# Nanobody design against cytochrome c oxidase assembly protein PET191

Target, the N-terminal region of PET191 from Cyclophyllidea: MFDSKYRGICEDQKVELLLCLLKSDCCQKLRKIPRDCLKEENFPRECTIARHNFDRCRAEIVSTPCTLFP

Starting nanobody, numbered sequentially rather than by an antibody scheme: QVKLEESGGGLVQAGGSLRLSCAASGRQPGILLRGWFRQTPGKERELVAAISWKSPRTHYADSVKGRFTISRDNAKSTVYLQMNSLKPEDTAVYYCAAVEEEGWGLYWGPGTQVTVSS

Predicted starting complex, target first:
């Protein structure tokens, strides 16, 4: 489950990961929804790079505090 | 709850064109992606095309690149699939889908039949 405080950020990385999941056997053959395919036991190995890119983007956004400019 | 409904399916000769529409009603805020899948009898449902709801980013299956175009009209909560140069292997039930940004829940329409005759 994605945290609502990250809504609207890392859109390109979210979409890339989501597309990878939708094309994977998890969604197409096992008929799971993308949320369920994020679970460790279901996660498609081919989507590891896309997941890493999304996680990196989230970490960079969180580590760049808005408080530097108020 | 979002409710999806496809239209525009039908019978068309090979080489012809067809335009599918998918309107959303009861729309929920925070849709991340809309797309089209298709399924032939005895086969798995496959992704055909997808469009980001907030940017111009699109995706197409290799089998339809150059022939199909996905587009959207956010004011009407509608996505379109323009299908040109249709082939008999494009025959399938076409389903539109929406993915919510929060939680990545997935909604489907009931499907519309597209039949391409030789």
């Amino acid at each position: 489950m994605f945290d609502s405080k990250y809504r609207g950020i890392c859109e390109d990385q979210k979409v890339e990961l989501l597309l990878c999941l939708l094309k994977s056997d998890c969604c197409q053959k096992l008929r799971k929804i993308p949320r369920d395919c994020l679970k460790e036991e279901n996660f498609p190995r081919e989507c590891t790079i896309a997941r890493h890119n999304f996680d990196r983007c989230r970490a960079e956004i969180v580590s760049t505090p808005c408080t530097l400019f108020p | 709850q979002v409710k999806l409904e496809e239209s525009g399916g039908g019978l068309v000769q090979a080489g012809g064109s067809l335009r599918l529409s998918c309107a959303a009603s009861g729309r929920q805020p925070g849709i991340l992606l809309r797309g089209w899948f298709r399924q032939t009898p005895g086969k798995e449902r496959e992704l055909v095309a997808a469009i980001s709801w907030k940017s111009p980013r699109t995706h197409y299956a290799d089998s339809v690149k150059g022939r199909f175009t996905i587009s959207r009209d956010n004011a009407k909560s509608t996505v379109y699939l323009q299908m040109n140069s249709l082939k008999p292997e494009d025959t399938a039930v076409y389903y539109c889908a929406a993915v919510e940004e929060e939680g990545w829940g997935l909604y489907w329409g009931p499907g519309t039949q597209v039949t391409v005759s030789s």

All structures and binding effects here are model predictions, and experiments might show otherwise.

## Mutant 1: L106M

Leu106, in the nanobody's CDR3, rests against target Ile33 and Pro34. Methionine is predicted to be beneficial, and this mutant becomes the current lead. The longer, flexible side chain keeps both contacts and reaches target Leu22, probably extending the hydrophobic interface.

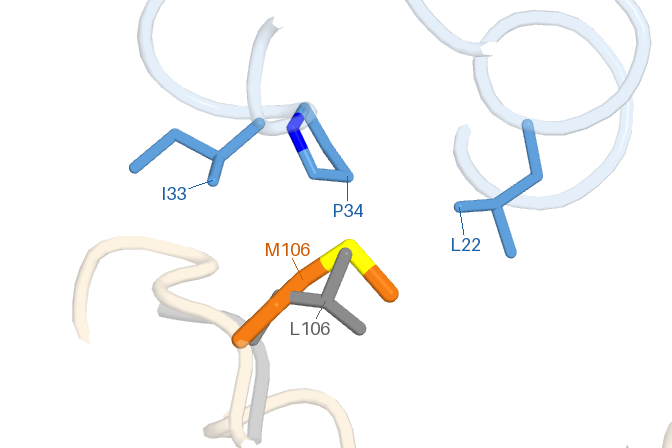
L106M beside target Leu22, Ile33 and Pro34, with the old side chain gray, the new one orange and target residues blue. Throughout, dashed lines are the polar contacts of just the one model drawn; the text counts only contacts that most of the models share.

## Mutant 2: W104F

CDR3 Trp104 lies among target Phe2, Lys14, Leu17, Leu18, Leu21, Pro34 and Leu38, and forms a backbone hydrogen bond with Arg35. The mutant comes out ahead in the prediction and is kept. Phenylalanine retains that bond and the leucine and proline contacts, suggesting that a smaller ring fits this pocket more comfortably.

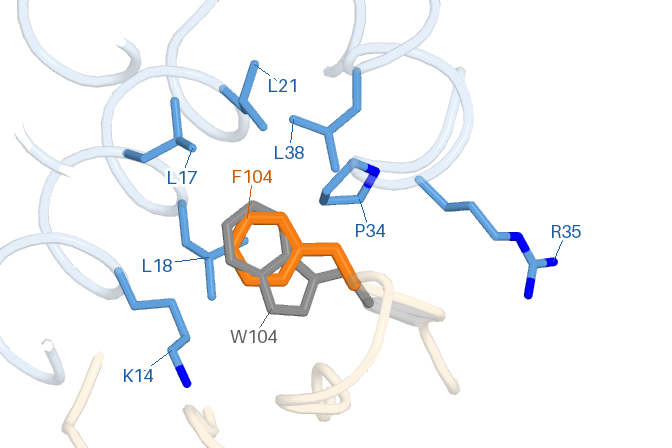
W104F with target Leu17, Leu18, Leu21, Pro34 and Leu38.

## Mutant 3: H59M

His59 in CDR2 touches target Leu19 and Lys23. Predicted binding is reduced. Methionine adds target Leu22, but the nanobody's Met106 loses that same partner and its Gln39 loses a hydrogen bond to target Arg31. The local gain may disturb the wider fit.

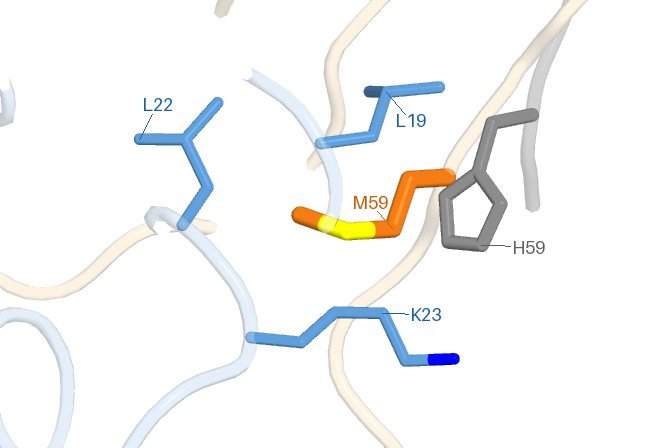
H59M with target Leu19, Leu22 and Lys23.

## Mutant 4: F104I

Phe104 occupies the target's leucine-lined pocket. Isoleucine is computed to be unfavorable. It touches only target Arg35, and the nanobody's Met106 loses target Ile33 and Pro34. A short, branched side chain apparently cannot replace the ring, despite being hydrophobic.

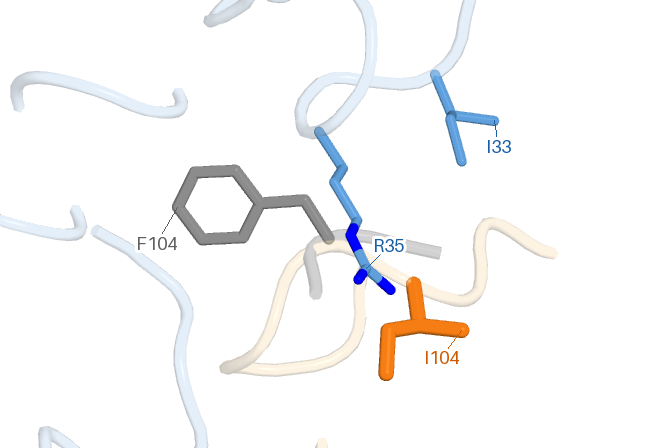
F104I near target Ile33 and Arg35, with the old binder laid onto the new pose.

## Mutant 5: G105N

Gly105 in CDR3 only grazes target Ile33 and Arg35. The substitution is predicted to be neutral and is set aside. Asparagine gains a hydrogen bond to Arg35, perhaps worth little because water can serve the same role.

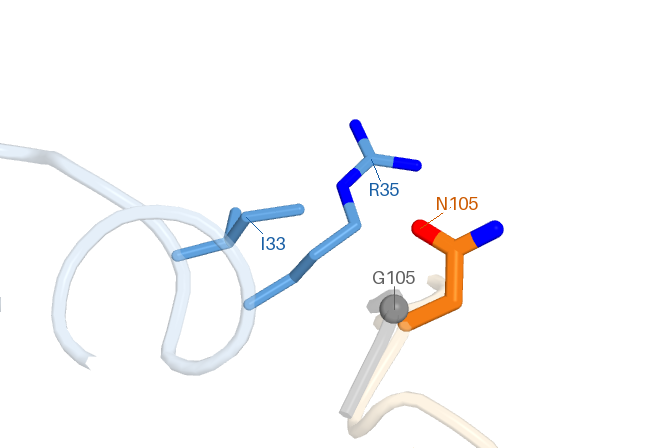
G105N with target Ile33 and Arg35.

## Mutant 6: E102D

CDR3 Glu102 forms a salt bridge with target Arg7. Predicted binding is essentially unchanged, so the current lead stays. Aspartate keeps the bridge, which evidently tolerates a shorter acid.

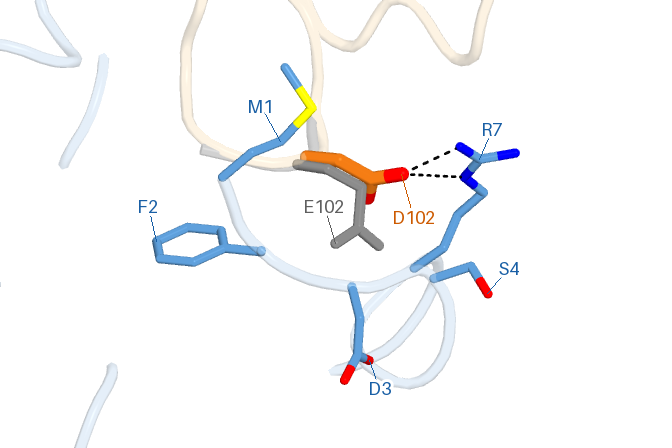
E102D with target Ser4 and Arg7.

## Mutant 7: W53R/E102D/G105N

Trp53 in CDR2 has no steady partner, Glu102 pairs with target Arg7, and Gly105 skims target Ile33 and Arg35. The combination is superior by the score, and all three substitutions are carried forward.

Arg53 forms a salt bridge with target Glu11, Asp102 keeps Arg7 and adds Ser4, and Asn105 hydrogen-bonds to Arg35. Since E102D and G105N were each neutral alone, the new charge pair is the likeliest cause, though a joint effect remains possible.

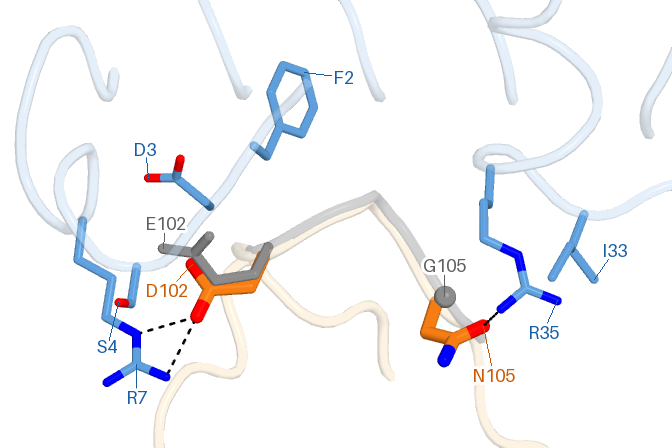
E102D and G105N with target Ser4, Arg7 and Arg35.

## Mutant 8: L32I/R57T

CDR1 Leu32 contacts target Glu11, Lys14 and Val15, while CDR2 Arg57 pairs with target Glu16. The prediction puts this mutant about level with the current lead, which is retained. Isoleucine preserves the contacts, whereas threonine gives up the salt bridge, suggesting that this bridge is dispensable.

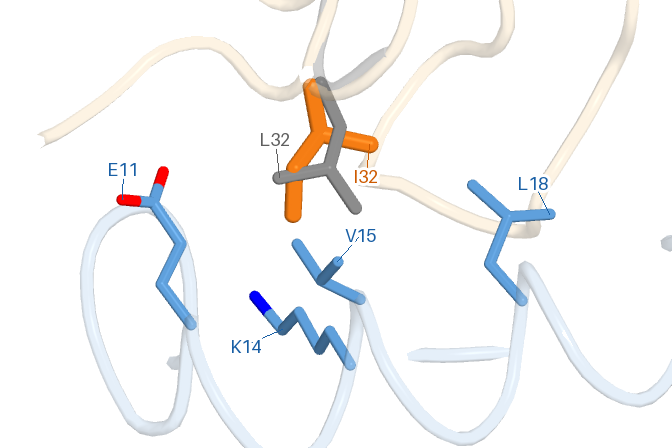
L32I with target Glu11, Lys14 and Val15.

## Mutant 9: L33F/F104D

CDR1 Leu33 sits against target Leu18 and Leu19, and Phe104 fills the pocket. Predicted binding is greatly reduced. Phe33 adds target Val15, but Asp104 trades all the pocket contacts for a salt bridge with target Arg35. A carboxylate is costly to bury among leucines, which probably contributes, although L33F may also hurt.

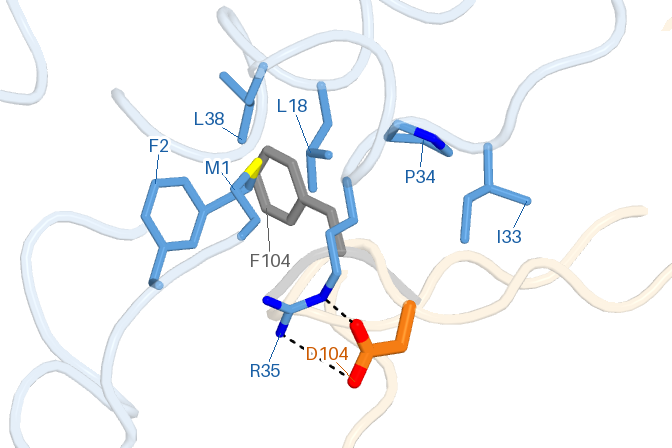
F104D with target Leu18, Pro34, Arg35 and Leu38.

## Mutant 10: L32E

Leu32 lies along the target helix at Glu11, Lys14 and Val15. Glutamate comes out behind in the prediction. It pairs with Lys14 but brings negative charge close to Glu11, whose salt bridge with the nanobody's Arg53 disappears. Repulsion and the lost pairing plausibly outweigh the gain.

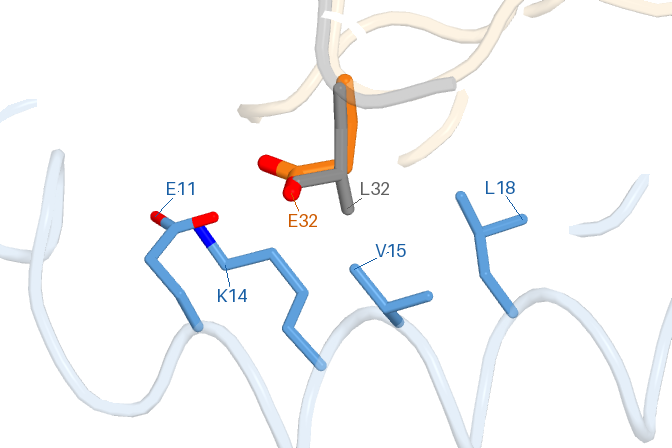
L32E with target Glu11, Lys14, Val15 and Leu18.

## Mutant 11: E101S/G103D

CDR3 Glu101 pairs with target Lys14, touches Arg7 and hydrogen-bonds to the Gly8 backbone, while lying near the like-charged Glu11. Gly103 has only faint contact with target Phe2 and Arg35. Predicted binding is improved, making this the current lead.

Ser101 hydrogen-bonds to Lys14 through both side chain and backbone. Asp103 touches target Met1 and forms a salt bridge with Arg35, which loses its hydrogen bond to the nanobody's Asn105. Relief of repulsion and the new bridge could each help, but their effects are not separated.

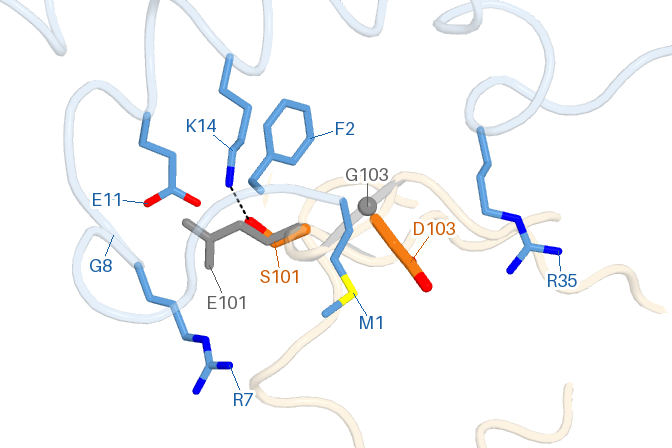
E101S/G103D with target Met1, Glu11, Lys14 and Arg35.

## Mutant 12: F104M/M106V

Phe104 fills the pocket, and Met106 spans target Leu22, Ile33 and Pro34. This pair is inferior by the score. Met104 misses target Phe2, Leu17, Leu21 and Leu38, and Val106 falls short of Leu22. Either loss of hydrophobic coverage could be responsible.

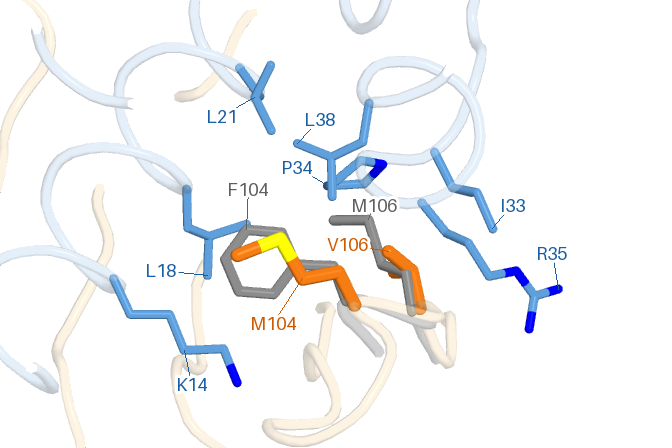
F104M/M106V with target Leu18, Leu21, Ile33, Pro34 and Leu38.

## Mutant 13: D102Y

Asp102 pairs with target Arg7 and makes a backbone hydrogen bond to Phe2. Tyrosine is predicted to be neutral and is not adopted. It exchanges both interactions for contact with target Met1, so an acid here appears optional.

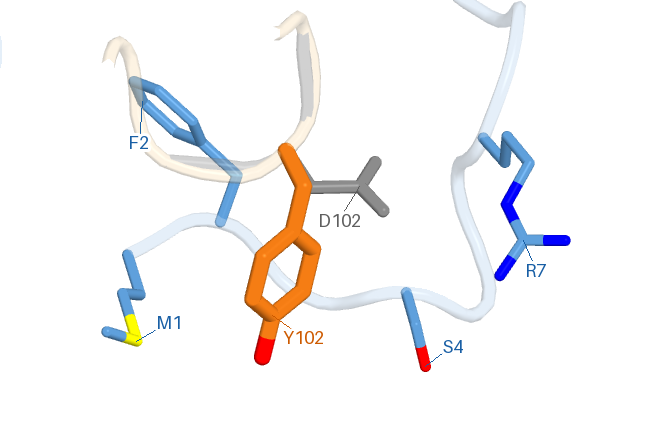
D102Y with target Met1, Phe2 and Arg7.

## Mutant 14: L32N/R57S

Leu32 covers target Glu11, Lys14, Val15 and Leu18, while Arg57 engages target Glu16 and Leu19. The mutant is computed to be strongly unfavorable. Both new side chains hardly reach the target, and the nanobody's Arg53 loses its salt bridge. Because mutant 8 tolerated losing Arg57, suspicion falls mainly on the polar residue at 32, though it is not tested alone.

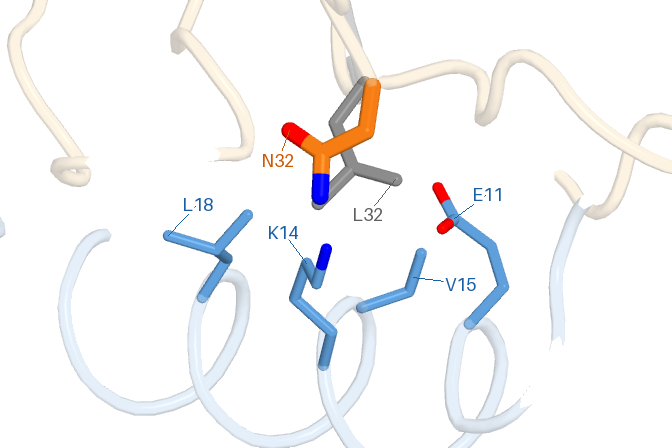
L32N with target Glu11, Lys14, Val15 and Leu18.

## Mutant 15: L33F

Leu33 contacts target Leu18 and Leu19. Taken alone, phenylalanine is predicted to be deleterious. It reaches target Leu22, but framework Phe37 loses that contact and framework Arg45 loses its backbone hydrogen bond to target Gln28. The larger ring may crowd the framework away from the target.

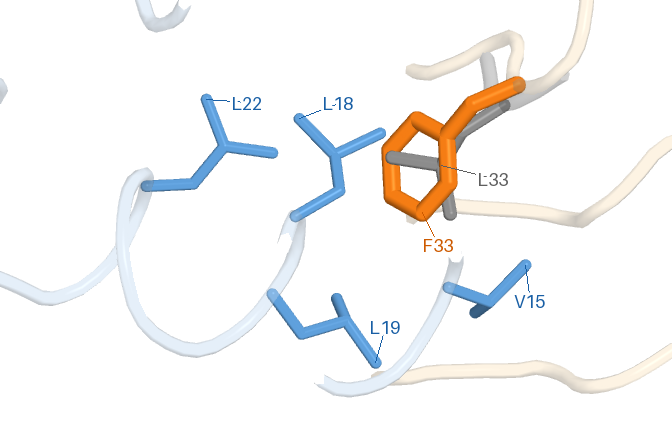
L33F with target Leu18, Leu19 and Leu22.

## Mutant 16: R53H/D103W/F104G

Arg53 and Asp103 pair with target Glu11 and Arg35, respectively, and Phe104 holds the pocket. This mutant falls far behind in the prediction. His53 finds no steady partner and Gly104 leaves the pocket. Trp103 takes over target Leu17, Leu18 and Leu38, but not Leu21 or Pro34. Partial refilling apparently cannot offset losing the original ring and both salt bridges.

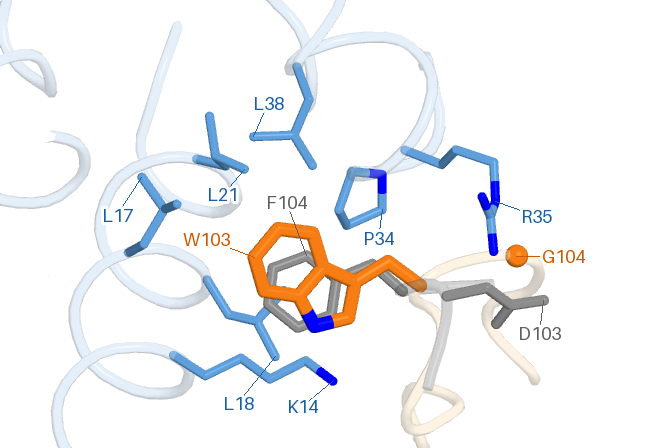
D103W/F104G with target Leu17, Leu18, Leu21, Pro34 and Leu38.

## Mutant 17: R53S/S101F/D102E

Nanobody Arg53, Ser101 and Asp102 bond with target Glu11, Lys14 and Arg7, respectively. Predicted binding is sharply reduced. Both salt bridges vanish, and Phe101 leans against Lys14 with only the backbone hydrogen bond remaining. Position 102 has tolerated change, so losing Arg53 or adding bulk at 101 is the likelier cause.

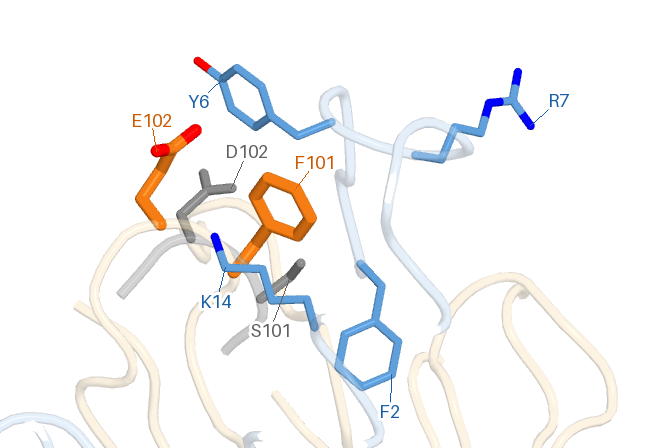
S101F/D102E with target Phe2, Arg7 and Lys14.

## Mutant 18: K54R/F104I/M106Y

CDR2 Lys54 pairs with target Glu11, Phe104 fills the pocket, and Met106 touches target Leu22, Ile33 and Pro34. The mutant is far inferior by the score. Its placement on the target is too uncertain for contacts to explain the result, though F104I was already unfavorable alone.

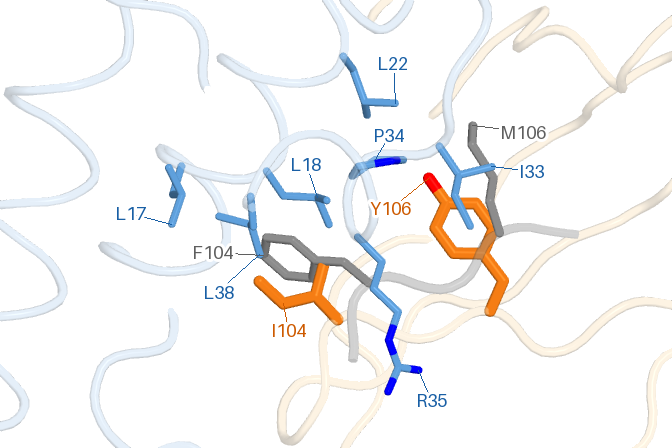
F104I/M106Y with target Leu18, Leu22, Ile33 and Pro34.

## Mutant 19: S101A/D103N

Ser101 hydrogen-bonds to target Lys14, and Asp103 pairs with target Arg35. Predicted binding is about the same, and the current lead stands. Ala101 keeps only the backbone bond, while Asn103 touches target Met1 without a salt bridge. Neither the hydroxyl nor the charge seems essential, hinting that mutant 11 gained by removing an acid near target Glu11.

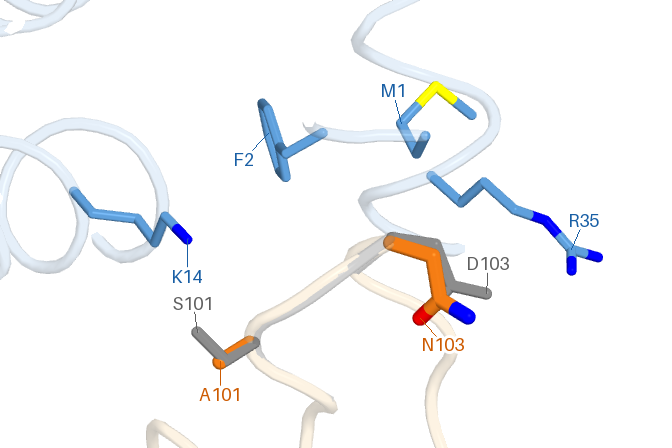
S101A/D103N with target Met1, Lys14 and Arg35.

## The resulting design

Mutant 11 is the best overall, carrying W53R/E101S/E102D/G103D/W104F/G105N/L106M. It comes out far ahead of the starting nanobody in the prediction, with a confidently modelled interface.

Final sequence: QVKLEESGGGLVQAGGSLRLSCAASGRQPGILLRGWFRQTPGKERELVAAISRKSPRTHYADSVKGRFTISRDNAKSTVYLQMNSLKPEDTAVYYCAAVESDDFNMYWGPGTQVTVSS

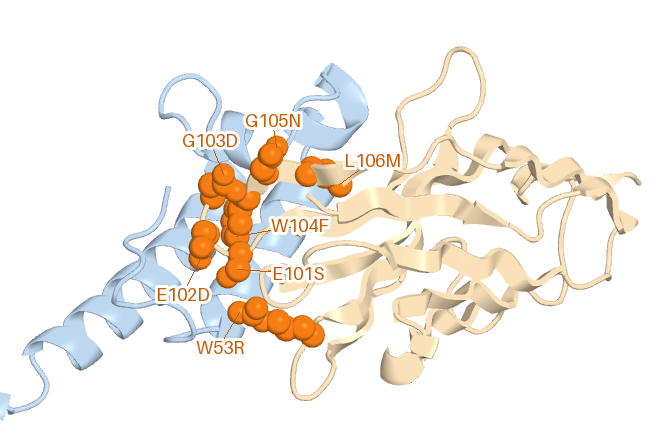
The final complex, with the target pale blue, the binder pale orange and side chains that differ from the start as orange spheres.

## What this target wants from a binder

The predictions favor a closely fitted hydrophobic core. Phenylalanine at nanobody position 104 best suits the pocket formed by target Leu17, Leu18, Leu21, Pro34 and Leu38, and methionine at 106 extends coverage to target Leu22. Position 32 favors leucine or isoleucine against target Val15, while leucine at 33 and histidine at 59 appear to leave the framework contacts intact.

Around target Glu11, the predictions favor arginine at nanobody position 53, alongside Lys54, and a small uncharged residue at 101. Positions 57, 102, 103 and 105 appear more forgiving.

The changes computed to fare poorly are those that remove the ring at 104, place a polar or acidic residue at 32, or enlarge 33 to phenylalanine. An added contact is not favored when it costs established ones nearby.